# A nanobody against bacterial DarP

An asparagine on one helix of DarP, a bacterial ribosomal maturation protein, meets several residues of our starting nanobody's first binding loop, CDR1. The structures here are computed, as is every verdict on whether binding rises, falls or holds; nothing is measured.

Target: MTDFIHGDTWDEEEGKSKSQVKREMHELQKLGEELVALSAAARAKVPLDDELKDALQLADKLGNKREALRRHIQFIGRLMRSRDLEPIEQALAILRNTNQAATRQFHKVEHWRDKLLSDNDALTEFIAAYPDVDVQQLRQLIRNAKKEQEKQQPPKYYRELFQLIKPLIITE

Starting nanobody: QVQLQESGGGLVQAGGSLRLSCAASGNIFLYLPMGWYRQAPGKEREFVAAIDSDGSTKYADSVKGRFTISRDNAKNTVYLQMNSLKPEDTAVYYCASKGGLYWGQGTQVTVSS

This is the structural model for those sequences.
Amino acid sequence: MTDFIHGDTWDEEEGKSKSQVKREMHELQKLGEELVALSAAARAKVPLDDELKDALQLADKLGNKREALRRHIQFIGRLMRSRDLEPIEQALAILRNTNQAATRQFHKVEHWRDKLLSDNDALTEFIAAYPDVDVQQLRQLIRNAKKEQEKQQPPKYYRELFQLIKPLIITE
Amino acid sequence: QVQLQESGGGLVQAGGSLRLSCAASGNIFLYLPMGWYRQAPGKEREFVAAIDSDGSTKYADSVKGRFTISRDNAKNTVYLQMNSLKPEDTAVYYCASKGGLYWGQGTQVTVSS
Repeated sequence: MTDFIHGDTWDEEEGKSKSQVKREMHELQKLGEELVALSAAARAKVPLDDELKDALQLADKLGNKREALRRHIQFIGRLMRSRDLEPIEQALAILRNTNQAATRQFHKVEHWRDKLLSDNDALTEFIAAYPDVDVQQLRQLIRNAKKEQEKQQPPKYYRELFQLIKPLIITE
Repeated sequence: QVQLQESGGGLVQAGGSLRLSCAASGNIFLYLPMGWYRQAPGKEREFVAAIDSDGSTKYADSVKGRFTISRDNAKNTVYLQMNSLKPEDTAVYYCASKGGLYWGQGTQVTVSS
């Protein structure tokens, strides 16, 4: 009968240690931080109930009050404990994937632009990959961008070359 | 989860120009409004310029016409072009996301007379 006291302090249905609770609150606070940081247009794509919307709007008004904002983000984290977060997390995952895809596509455009200016074979490769390009305009921009680089002029044609090829590489 | 790193600060003569850069890490930069703030010794931090994710801009009155904020989403980078610099522009310049949630370590700008 000596172990009777120890058996009374735990319930098998209690699923969480103190470490698990701290880890979950940290993750909810990070989710709240991400939602606070979003632009209005991006935040509008996240399915938020009125209580979360009101809390996030208050966070926007606290922007120059760091300590008040930090405490308010902790409050937003606690609000998230009382609801299903899957729709919010799915919307954020879509935004993150779109951002990463957009970054890869922009780097692809930059790579092609620089290749067109440094490799004499790149023009033929580009036309084969993107047959809808205005070849006459492309040749002219490449020639002009090379000249402005040699003369150390402002990079007008370098930027125009990017703008010409971007819609061919990045399609909707 | 976003880390910000400023660069491009230094010493410059009055009337000169300087370009600050802010490199952002993370995977949501495309959706983040960004800004520049500055703090002179013994003074409160003040707003300098902001740029929304759509490219719209906002400036403090003290820098309008002299400073230009821009962003390059392909490089996850925000810039502050500072022209016609004055000694009163001397400060530590900070890059920040909306709400001041993510801040860089700051870069010193010193404008000599």

Numbering is sequential along each chain, with no antibody scheme. Replacements are always in the binder, and each trial builds on the best design so far.

## Gly99 to Arg

Q: Gly99, in CDR3, only grazes the target's Gly63 and Leu69. With Arg here, is the predicted affinity lower?

A: Yes, it is lower. Arg forms a salt bridge with the target's Asp60 and hydrogen-bonds to its Val36 and Leu38 backbone, but nears its positive Arg43. The binder's Lys98 loses its own bond to Leu38, so the newcomer may be competing with its neighbor.

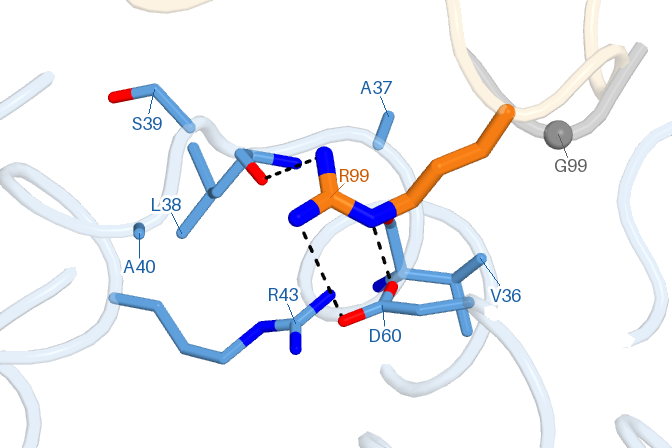
Gly99 to Arg near the target's Val36, Leu38, Arg43 and Asp60, with the old side chain gray, the new orange and target residues blue. Each close-up shows one of several predicted models, with close polar atoms joined by dashes; the text follows the consensus of the predictions, so the two can differ.

## Lys98 to Asn

Q: Lys98, in CDR3, pairs with the target's Asp60 and hydrogen-bonds to its Leu38 backbone, close to Arg43. Asn instead: keep or toss?

A: Toss; predicted binding worsens greatly. No reliable pose emerges. Short, neutral Asn probably cannot replace Lys's reach and charge.

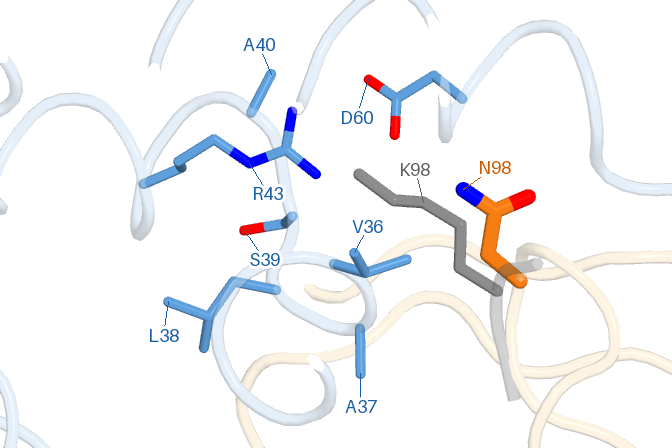
Lys98 to Asn, overlaid on the earlier pose, near the target's Leu38, Arg43 and Asp60.

## Lys98 to Pro

Q: Is a variant with Pro replacing that same salt-bridging Lys expected to bind worse?

A: Yes, far worse, again without a dependable pose. Pro also lacks the charged tip, the likely common cause.

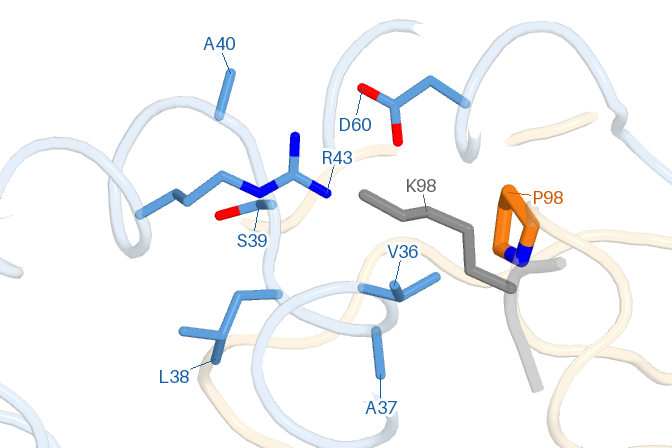
Lys98 to Pro near the target's Leu38, Arg43 and Asp60.

## Tyr31 to Asn

Q: Tyr31, in CDR1, rests against the target's Ala42, Leu95, Thr98 and Asn99, and bonds backbone to backbone with Ser39. Does an Asn variant retain less predicted affinity?

A: Yes, it retains less. The backbone bond survives, but contact with the target's Thr98 and Asn99 goes. A small polar group apparently cannot cover what the ring does.

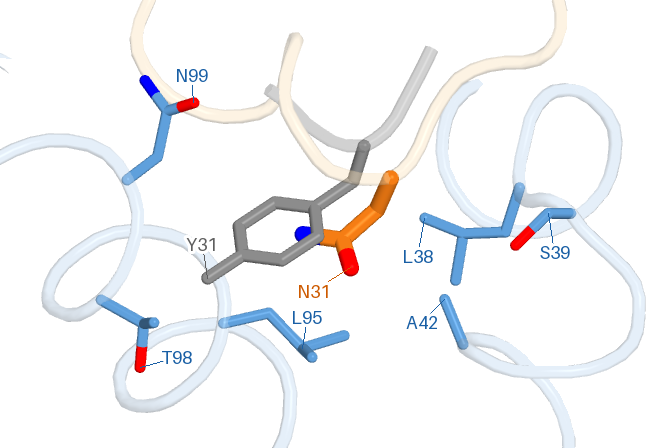
Tyr31 to Asn near the target's Ala42, Leu95, Thr98 and Asn99.

## Pro33 to Ser

Q: Pro33, in CDR1, lies against the target's Leu38 and Ser39. Ser instead: keep or toss?

A: Toss; modelled binding falls sharply, and the nanobody cannot be placed with confidence. Proline may supply both a snug surface and loop rigidity.

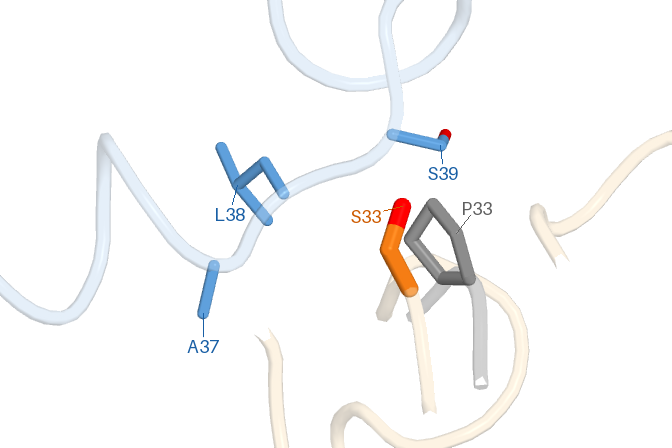
Pro33 to Ser near the target's Leu38 and Ser39.

## Ile28 to Asn

Q: Ile28, in CDR1, leans on the target's Glu34 and Arg96. Is the Asn variant predicted to bind worse?

A: Yes, worse. Asn merely brushes the target's Glu34 and Asn99. Long charged side chains have greasy stems, which probably favor a hydrophobic partner.

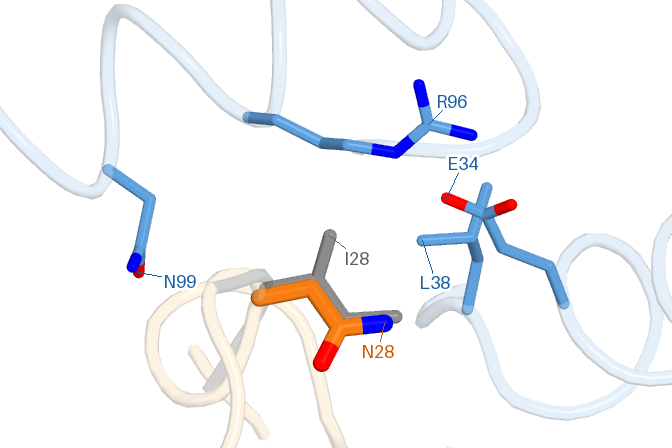
Ile28 to Asn near the target's Glu34, Arg96 and Asn99.

## Ser53 to Pro

Q: Ser53, in CDR2, hydrogen-bonds to the target's Ser39. Does Pro here leave less predicted affinity?

A: No, about the same. Pro nestles against Ser39, while the binder's Pro33 loses touch with Leu38. The hydrogen bond seems replaceable, and Ser stays.

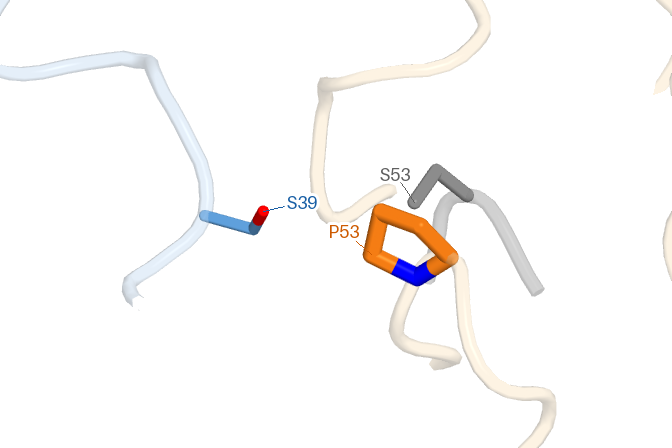
Ser53 to Pro beside the target's Ser39.

## Lys98 to Met and Leu101 to Arg

Q: In CDR3, Lys98 holds the target's Asp60 and Leu38 backbone, and Leu101 touches its Glu33. Met and Arg, respectively: keep or toss?

A: Toss; computed binding is far weaker, with no trustworthy pose. Losing Lys's charge fits the earlier trials, but the two replacements cannot be separated.

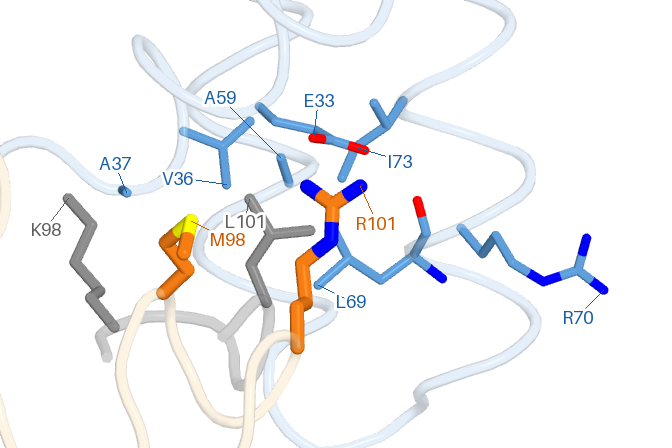
Lys98 to Met and Leu101 to Arg, overlaid on the earlier pose, with the target's Glu33, Val36 and Leu69.

## Gly99 to Glu

Q: Gly99 sits lightly by the target's Gly63 and Leu69. Is the Glu variant expected to bind worse?

A: Yes, worse. Glu touches Gly63, and the binder's Lys75 gains contact with Phe106, but CDR1 loses a backbone bond to the target's Asn99 and a contact with Leu38. Negative charge may be unwelcome near the target's Asp60.

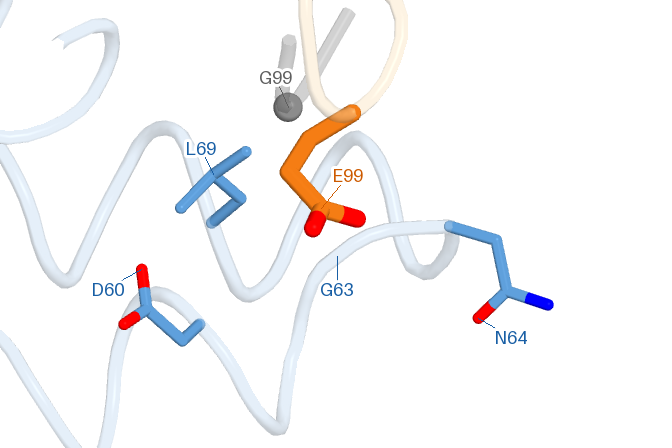
Gly99 to Glu near the target's Asp60, Gly63 and Leu69.

## Tyr31 to Phe

Q: Tyr31 spans the target's Ala42, Leu95, Thr98 and Asn99. Does Phe, which lacks only the hydroxyl, retain less predicted affinity?

A: No, it holds more, and Phe31 is carried forward. The contacts are unchanged, so they do not explain the gain. Perhaps this partly hydrophobic patch buries a plain ring more easily.

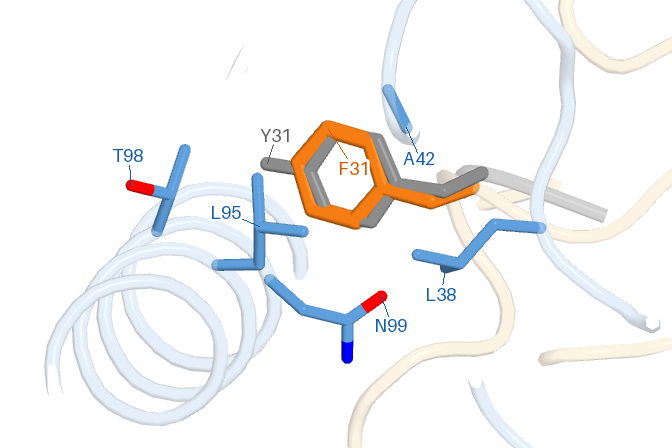
Tyr31 to Phe near the target's Ala42, Leu95, Thr98 and Asn99.

## Ile28 to Leu and Gly99 to His

Q: Ile28 meets the target's Glu34 and Arg96, while Gly99 skims its Gly63 and Leu69. Leu and His, respectively: keep or toss?

A: Keep; predicted binding improves, and both join the best design so far. Leu trades the target's Glu34 for hydrophobic Leu95, while His hydrogen-bonds to Asp60 and touches Gly63. The binder's Asn27 gains a hydrogen bond to Arg96, and its Leu101 leaves Glu33. Either replacement could be responsible, or both.

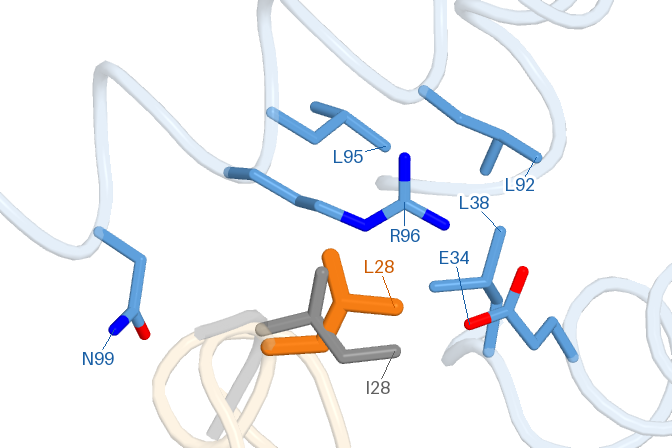
Ile28 to Leu near the target's Glu34, Leu95 and Arg96.

## Phe31 to Leu

Q: Phe31 covers the target's Ala42, Leu95, Thr98 and Asn99. Is the Leu variant predicted to bind worse?

A: Yes, much worse. Leu keeps Ala42, Leu95 and the Ser39 backbone bond, and adds Leu38, but misses the target's Thr98 and Asn99. Neighboring CDR1 residues also lose contacts along that helix. Hydrophobicity alone seems insufficient without the ring's size and shape.

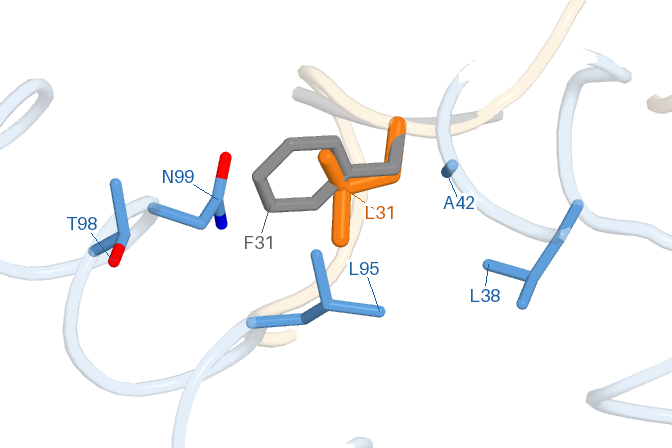
Phe31 to Leu near the target's Leu38, Ala42, Leu95, Thr98 and Asn99.

## Tyr102 to Ser

Q: Tyr102, in CDR3, only brushes the target's Glu33, Glu34 and Ala37. Does the Ser variant retain less computed affinity?

A: No, roughly the same. Ser makes no lasting contact, and the binder's Leu101 slips off the target's Leu69. This ring seems peripheral, though Tyr remains in place.

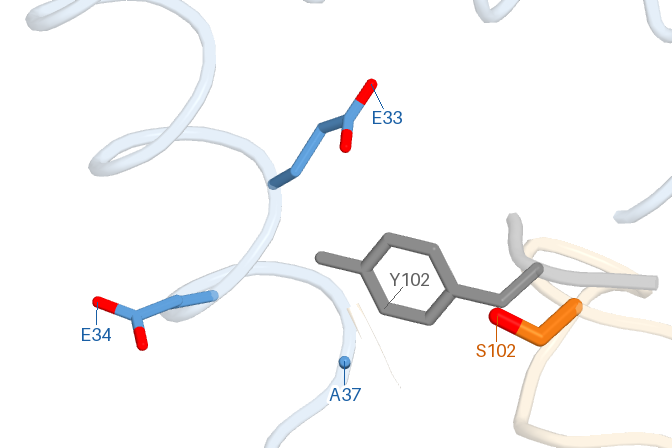
Tyr102 to Ser near the target's Glu33, Glu34 and Ala37.

## Pro33 to Thr

Q: Pro33 now rests on the target's Ser39. Thr instead: keep or toss?

A: Toss; predicted binding worsens. Thr bonds backbone to backbone with the target's Ala37, and the binder's Leu28 and Leu101 pick up Glu34 and Glu33. These gains apparently do not repay the loss of proline's shape or stiffness.

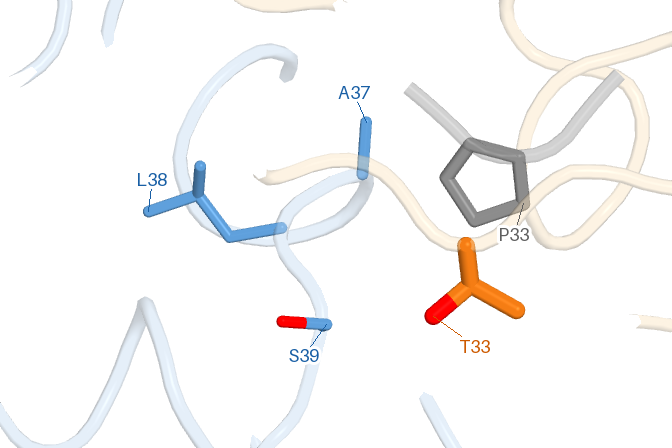
Pro33 to Thr near the target's Ala37, Leu38 and Ser39.

## Asn27 to Asp

Q: Asn27, in CDR1, hydrogen-bonds to the target's Arg96 and, through its backbone, to Asn99. Is the Asp variant expected to bind worse?

A: No, they are comparable, and Asn stays. Asp keeps the backbone bond and forms a salt bridge with Arg96. The cost of stripping water from the charges may cancel the benefit.

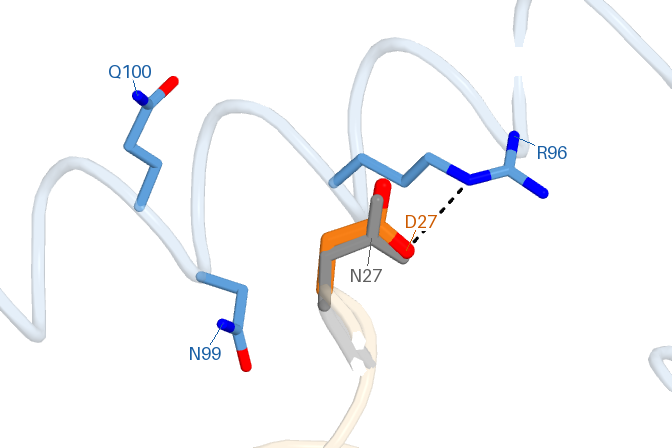
Asn27 to Asp near the target's Arg96 and Asn99.

## Asp52 to Tyr

Q: Asp52, in CDR2, scarcely reaches the target's Ser39. Does Tyr here leave less predicted affinity?

A: Yes, far less. Tyr finds no steady partner, the pose shifts, and the binder's Asn27 and Phe31 lose contacts with the target's Arg96 and Asn99. The bulky ring may disturb how the loops sit.

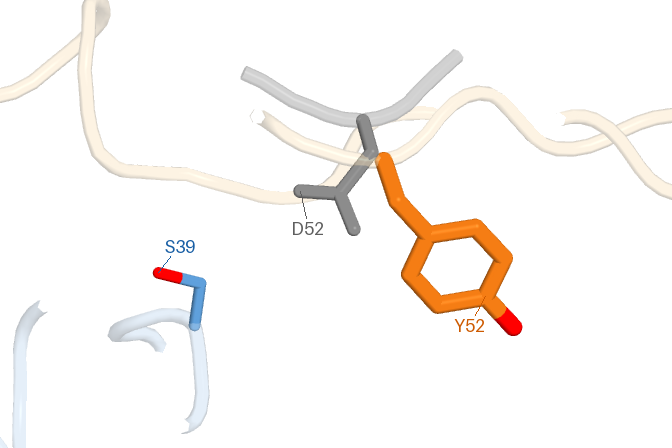
Asp52 to Tyr near the target's Ser39.

## What DarP wants from a binder

The best design overall carries Tyr31 to Phe, Ile28 to Leu and Gly99 to His. It is predicted to bind far better than the start, with moderate confidence in the modelled interface.

Final nanobody: QVQLQESGGGLVQAGGSLRLSCAASGNLFLFLPMGWYRQAPGKEREFVAAIDSDGSTKYADSVKGRFTISRDNAKNTVYLQMNSLKPEDTAVYYCASKHGLYWGQGTQVTVSS

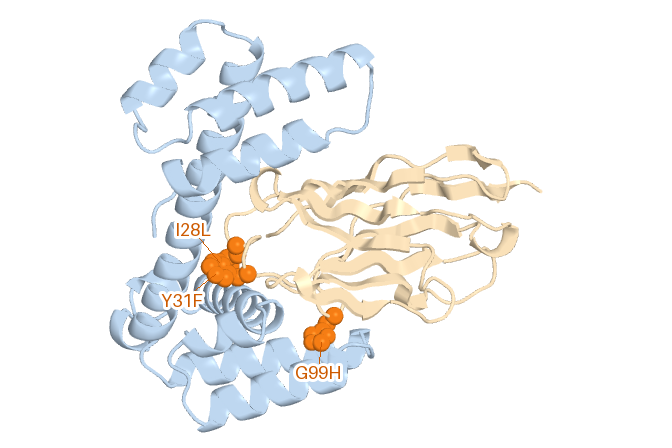
The final complex, with the target pale blue, the binder pale orange and the changed side chains as orange spheres.

The predictions favor an aromatic ring at binder position 31, preferably Phe, reaching the target's Leu95, Thr98 and Asn99, with nearby CDR1 backbone bonding to that asparagine. They favor Lys98 against the target's Asp60 and Leu38 backbone, and Pro33 against its Ser39. Hydrophobic Leu28 and hydrogen-bonding His99 are favored as a pair. Binder positions 27, 53 and 102 tolerate the replacements tried.

The predictions argue against removing the binder's Lys98 or Pro33, shrinking its ring at 31, or putting Asn at 28, Arg or Glu at 99, or bulky Tyr at 52.